# Fitting an antibody to an anti-sigma factor antagonist

The surface this antibody Fv covers is a mostly helical patch on an anti-sigma factor antagonist from Chloroflexota. One stretch offers valines, glycines and a methionine, while another mixes tyrosine and other hydrophobic residues with acidic ones.

Target sequence: MITLKHYPVSEKSAVVVMGGQLDADGCRQIELPLWEIIQQYPGSQLVIDLTYVNYLSSFAVGFLVEACGTVMQYGGKMSISNPQPHVYETLYLNGADMVIPIYESYKAALADGQYS

Starting design: VH: DVQLQESGPSLVKPSQTLSLTCSVTGDSVTRQHWSWIRKFPGNRLEYMGYVRYDGSAYYNPSLKSRISITRDTSKNQYYLDLNSVTTEDTATYYCANFHLEYWGQGTLVTVSA VL: DIVLTQSPATLSVTPGNSVSLSCRASQSVMFQLHWYQQKSHESPRLLIKAISYRSSGIPSRFSGSGSGTDFTLSINSVETEDFGMYFCQQMSGDPATFGGGTKLEIK

H: and L: mark the binder's heavy and light chains, and unprefixed residues belong to the target. Numbering runs sequentially along each chain. All structures and outcomes here are computed from models of the interface, not measured. Each candidate is made from, and compared with, the parent, the best design so far.

## 1. What does H:p.Phe98His/L:p.Lys49Leu/L:p.Tyr53Phe do?

H:Phe98 in CDR-H3 rests against Tyr92 and Leu93, framework residue L:Lys49 hydrogen-bonds to the Met98 backbone, and L:Tyr53 in CDR-L2 covers Met72 and Val99. Replacing them brings a large predicted loss. No reliable pose emerges, so contacts cannot explain it.

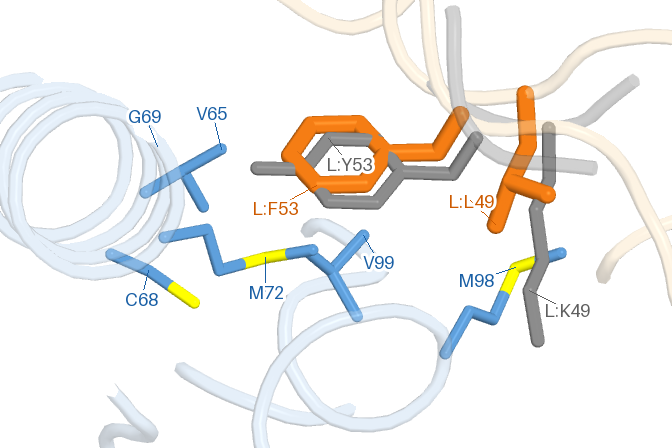
L:p.Tyr53Phe and L:p.Lys49Leu near Met72, Met98 and Val99, with old side chains gray, new ones orange and target residues blue. Dashes in these pictures mark polar contacts in a single prediction; the description keeps to bonds found in a majority of the models.

## 2. How does H:p.Tyr50Gln/H:p.Tyr53Leu/L:p.Phe31Trp fare?

In CDR-H2, H:Tyr50 grazes Leu93 and H:Tyr53 hydrogen-bonds to Glu89. L:Phe31 in CDR-L1 lies across Val61, Gly62, Val65, Asn94 and Gly95. Predicted affinity hardly moves, so the parent stays. Both heavy positions disengage while tryptophan covers the same patch, and added contacts elsewhere may compensate.

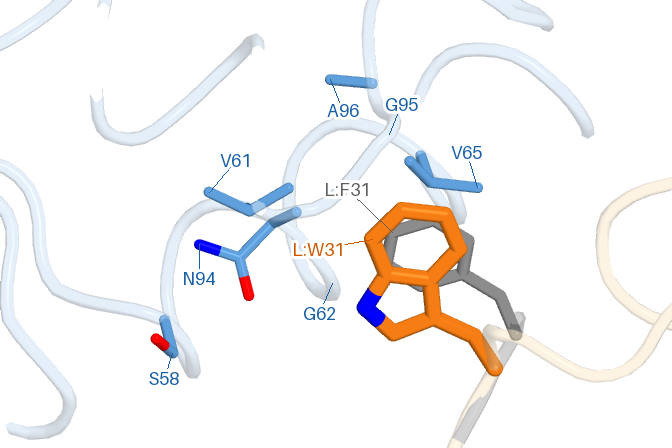
L:p.Phe31Trp beside Val61, Gly62, Val65 and Asn94.

## 3. Does L:p.Met91His matter?

L:Met91 in CDR-L3 has no lasting target contact. The mutation is predicted to improve binding and is carried forward. Histidine makes no steady contact either, but H:Glu101 now meets Met98 and L:Lys49 reaches Val99, suggesting an indirect effect.

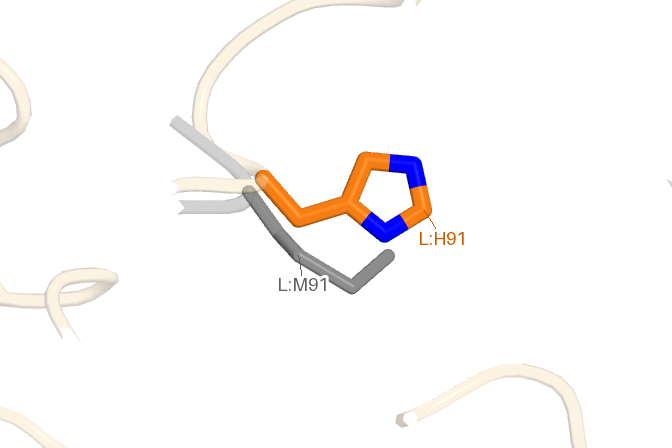
L:p.Met91His, with no target residue close enough to draw.

## 4. What comes of H:p.Phe98Trp/L:p.Phe31Trp?

These phenylalanines sit against Tyr92 and Leu93, and the patch around Gly62, respectively. With both enlarged, predicted affinity is lower. H:Trp98 gains a hydrogen bond to the Tyr92 backbone as H:His99 loses its own, and H:Glu101 leaves Met98. Extra bulk may unsettle CDR-H3, though neither mutation is isolated.

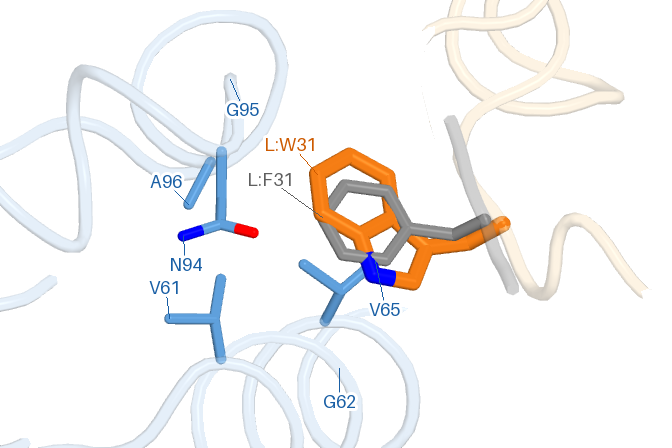
L:p.Phe31Trp with Val61, Val65, Asn94 and Gly95.

## 5. What about H:p.Phe98Tyr/H:p.Glu101Arg?

Within CDR-H3, H:Phe98 touches Tyr92 and Leu93, and H:Glu101 touches Met98. The pair is disfavored by the calculation. Those contacts persist and arginine bonds to the Asp97 backbone, but H:His99 trades its Asp97 bond and Tyr92 packing for contact with Gly95, perhaps a poor exchange.

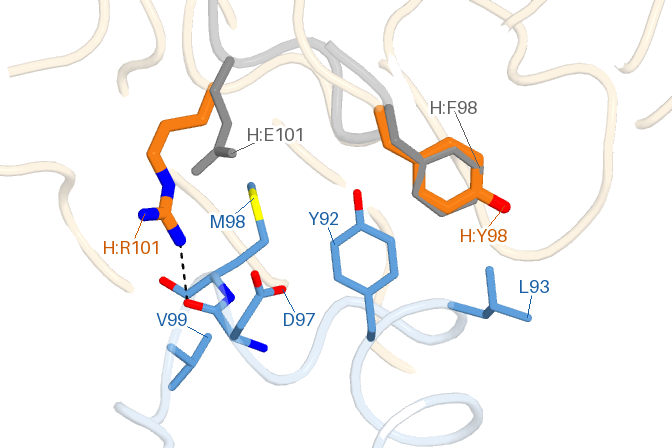
H:p.Phe98Tyr/H:p.Glu101Arg near Tyr92, Leu93, Asp97 and Met98.

## 6. Does L:p.Phe31Tyr make a difference?

This adds a hydroxyl to the ring covering Val61, Gly62, Val65 and Asn94. Predicted affinity is essentially unchanged, and the parent stands. Tyrosine keeps the packing and bonds to the Asn94 backbone, but L:Gln32 loses its bond there, so the effects plausibly cancel.

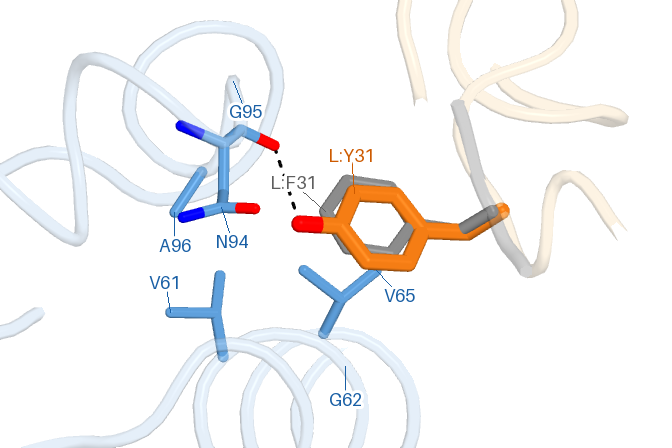
L:p.Phe31Tyr alongside Val61, Gly62, Val65 and Asn94.

## 7. What follows from L:p.Tyr53Arg?

The parent's tyrosine leans on Met72 and Val99 and hydrogen-bonds to the Gly69 backbone. Arginine is predicted to impair binding. It touches Val99 and bonds to its backbone, but abandons Met72 and Gly69. A flexible, charged side chain probably covers this nonpolar surface less well than a ring.

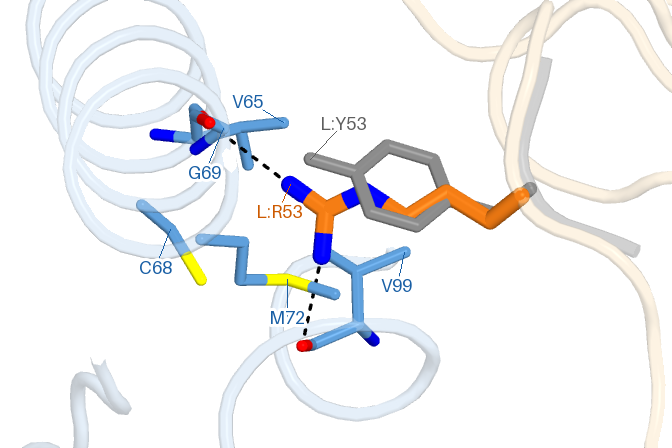
L:p.Tyr53Arg near Gly69, Met72 and Val99.

## 8. How does H:p.Phe98Tyr/H:p.His99Pro turn out?

H:Phe98 contacts Tyr92 and Leu93. H:His99 lies against Tyr92 and Met98, hydrogen-bonding to Asp97 and the Tyr92 backbone. Predicted affinity decreases sharply, and the binder cannot be placed with confidence. Proline cannot donate hydrogen bonds and restricts the backbone, making it the likelier cause.

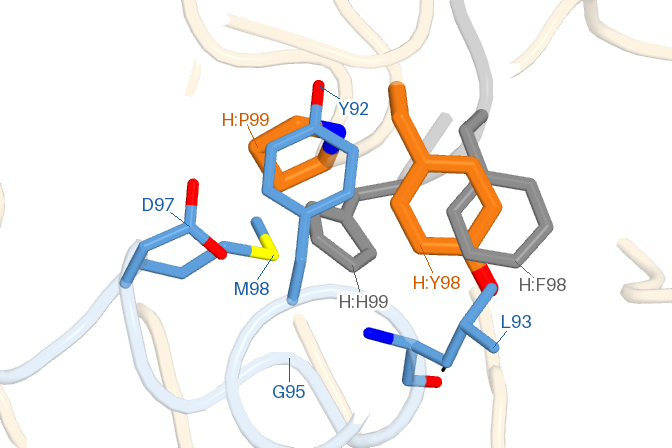
H:p.Phe98Tyr/H:p.His99Pro beside Tyr92, Leu93, Asp97 and Met98.

## 9. What happens with H:p.Phe98Trp/L:p.Lys49Val/L:p.Tyr53Phe?

The old residues engage Tyr92 and Leu93, Met98 and Val99, and the Met72 patch, respectively. The result is a large predicted loss. L:Phe53 still covers its patch, but H:Trp98 loses Leu93, L:Val49 lacks lysine's bond to the Met98 backbone, and L:His34 leaves Met98. A looser hold around Met98 may contribute.

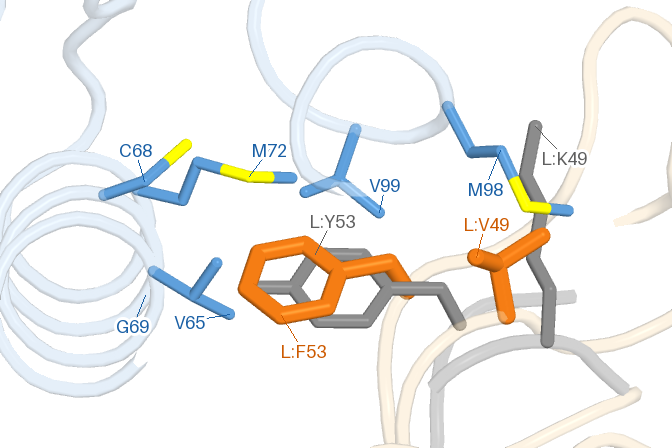
L:p.Lys49Val and L:p.Tyr53Phe with Met72, Met98 and Val99.

## 10. Where does H:p.Tyr53Arg/L:p.Phe31Lys lead?

In this parent H:Tyr53 only brushes Glu89, while L:Phe31 covers the Gly62 patch. Predicted affinity increases, and this candidate becomes the parent. Arginine forms a salt bridge with Glu89 and lies against Tyr92, while lysine touches Gly62 and Glu66. Charge pairing is a likely reason, though the mutations are not tested separately.

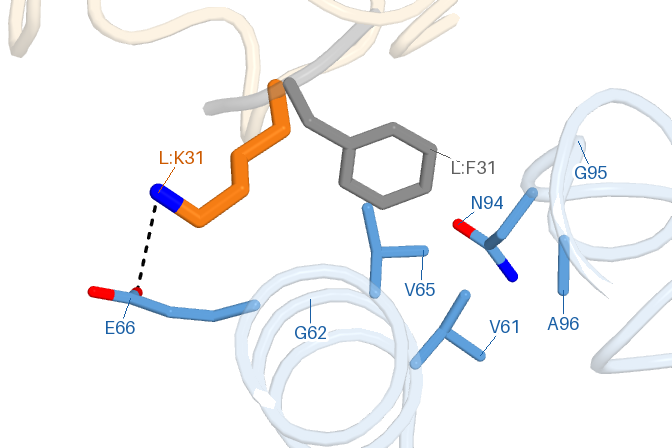
L:p.Phe31Lys near Gly62, Val65 and Glu66.

## 11. What is the effect of H:p.His33Ile?

H:His33 in CDR-H1 presses against Tyr92 and bonds to it through its own backbone. Isoleucine gives a predicted loss. Both interactions survive, so the contacts leave this result unexplained.

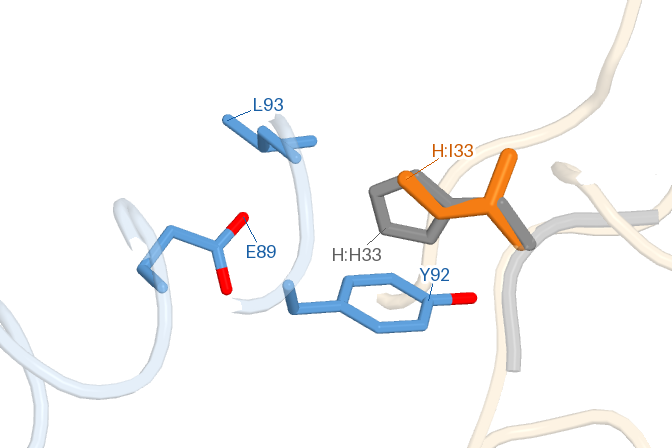
H:p.His33Ile beside Glu89, Tyr92 and Leu93.

## 12. Does H:p.Gln32Glu/L:p.Ser55Ala shift the balance?

H:Gln32 in CDR-H1 skims Tyr92, and L:Ser55 in CDR-L2 has no stable contact. Predicted binding is about the same, so neither mutation is kept. Glutamate packs against Tyr92 and hydrogen-bonds to it, a benefit perhaps offset by the cost of partly burying a charge.

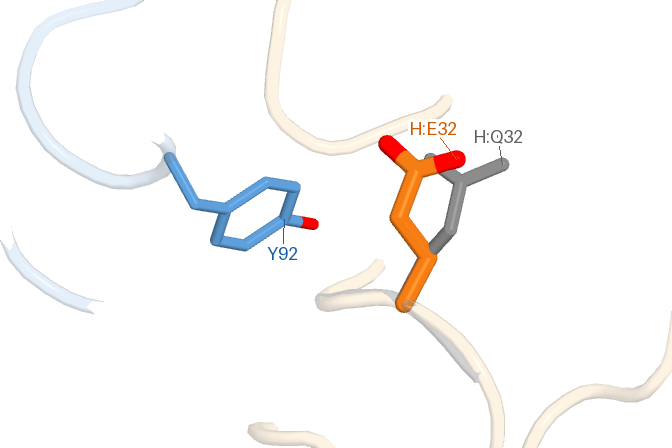
H:p.Gln32Glu next to Tyr92.

## 13. How does H:p.Phe98Tyr/L:p.Tyr53Phe compare?

H:Phe98 meets Tyr92 and Leu93, while L:Tyr53 covers Met72 and Val99 and bonds to the Val65 and Gly69 backbones. Predicted affinity holds level, and the parent remains. Both rings keep their packing, and L:Phe53 adds Cys68. There, the ring seems to matter more than the hydroxyl.

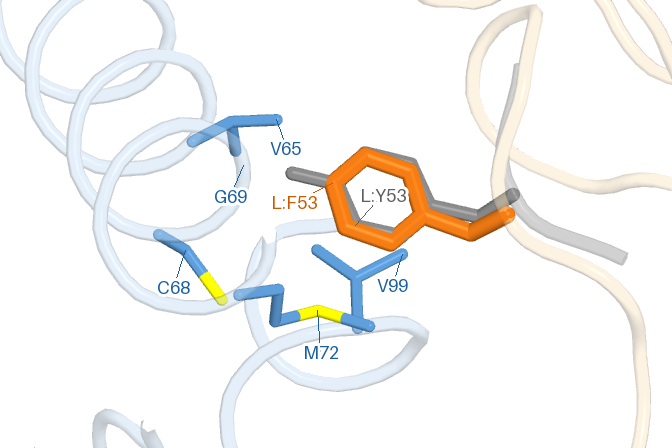
L:p.Tyr53Phe among Val65, Cys68, Gly69, Met72 and Val99.

## 14. What does H:p.Gln32Asn/H:p.Phe98Leu/L:p.Tyr53Gln bring?

This shortens the glutamine grazing Tyr92 and replaces the rings facing Leu93 and Met72. It is strongly disfavored by the calculation. Without a trustworthy pose, lost aromatic packing is only a plausible explanation.

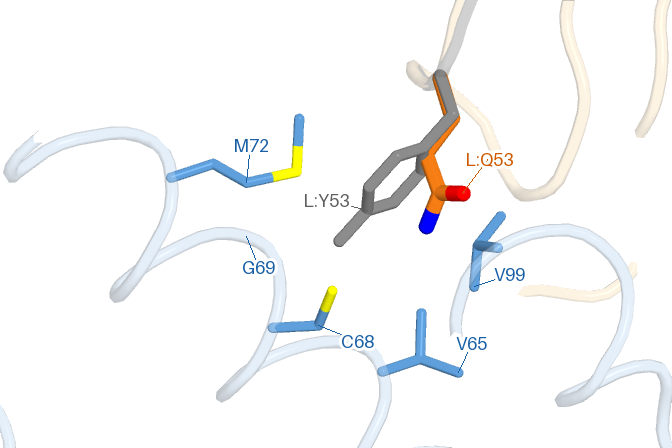
L:p.Tyr53Gln laid onto the parent's pose, near Val65, Met72 and Val99.

## 15. How does L:p.Tyr53Asp play out?

The tyrosine spans Val65, Gly69, Met72 and Val99. With aspartate, predicted affinity is far lower. The new residue finds no steady partner, the pose shifts, and H:Arg53 loses Tyr92. A short, charged group appears badly matched to this hydrophobic patch.

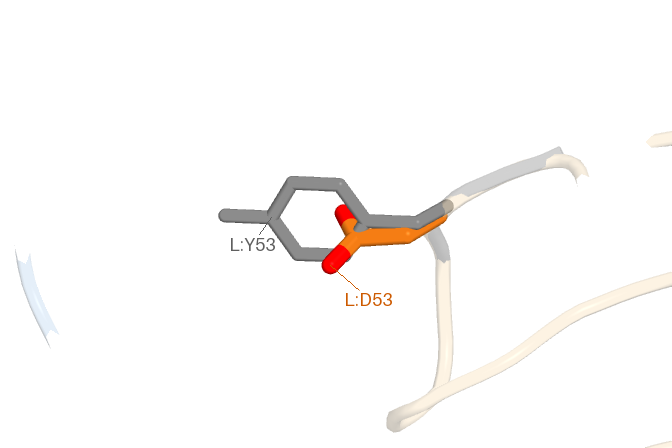
L:p.Tyr53Asp, with the parent laid onto the new pose and no target residue near enough to draw.

## 16. What results from H:p.Gln32Glu/L:p.Lys31Phe/L:p.Ser52Lys?

H:Gln32 lightly touches Tyr92, L:Lys31 meets Gly62 and Glu66, and L:Ser52 in CDR-L2 has no persistent contact. The combination is a predicted gain and is kept. H:Glu32 bonds to Tyr92, the restored L:Phe31 reclaims its original patch, and L:Lys52 stays unengaged. Broader packing may help, but no mutation can be credited alone.

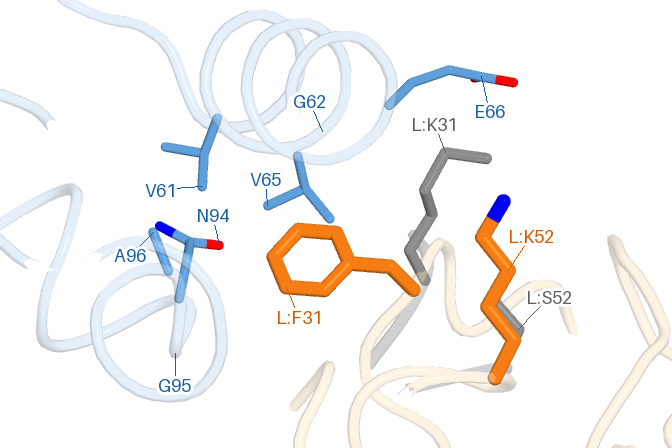
L:p.Lys31Phe and L:p.Ser52Lys with Val61, Gly62, Val65 and Asn94.

## The resulting design

Candidate 16 is the best overall, with a confidently modelled interface and much higher predicted affinity than the start. Its net mutations are H:p.Gln32Glu/H:p.Tyr53Arg/L:p.Ser52Lys/L:p.Met91His.

Final design: VH: DVQLQESGPSLVKPSQTLSLTCSVTGDSVTREHWSWIRKFPGNRLEYMGYVRRDGSAYYNPSLKSRISITRDTSKNQYYLDLNSVTTEDTATYYCANFHLEYWGQGTLVTVSA VL: DIVLTQSPATLSVTPGNSVSLSCRASQSVMFQLHWYQQKSHESPRLLIKAIKYRSSGIPSRFSGSGSGTDFTLSINSVETEDFGMYFCQQHSGDPATFGGGTKLEIK

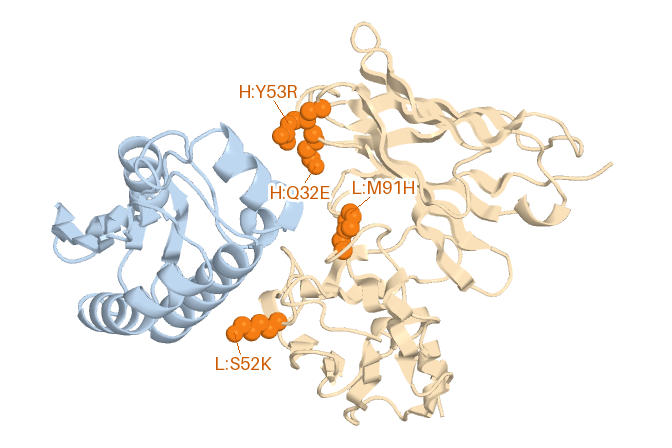
The final complex, with the target pale blue, the binder pale orange and side chains that differ from the start as orange spheres.

## What this target wants

The predictions favor surrounding Tyr92 with H:His33, a hydrogen-bonding H:His99 that also reaches Asp97, and phenylalanine or possibly tyrosine at H:98. The best design adds a hydrogen-bond acceptor at H:32 and a positive charge at H:53 facing Glu89, both favored only within combinations.

On the light chain, the calculations favor an aromatic ring at L:53 over Met72 and Val99, and histidine at L:91, apparently acting indirectly. L:31 is more permissive, though the best design places phenylalanine over the exposed glycines. Keeping L:Lys49 on the Met98 backbone looks prudent, as both candidates replacing it suffer large predicted losses.

The predictions argue against charge at L:53 and isoleucine at H:33. Less certainly, since they appear only alongside other mutations, tryptophan, histidine or leucine at H:98, proline at H:99 and arginine at H:101 are also disfavored.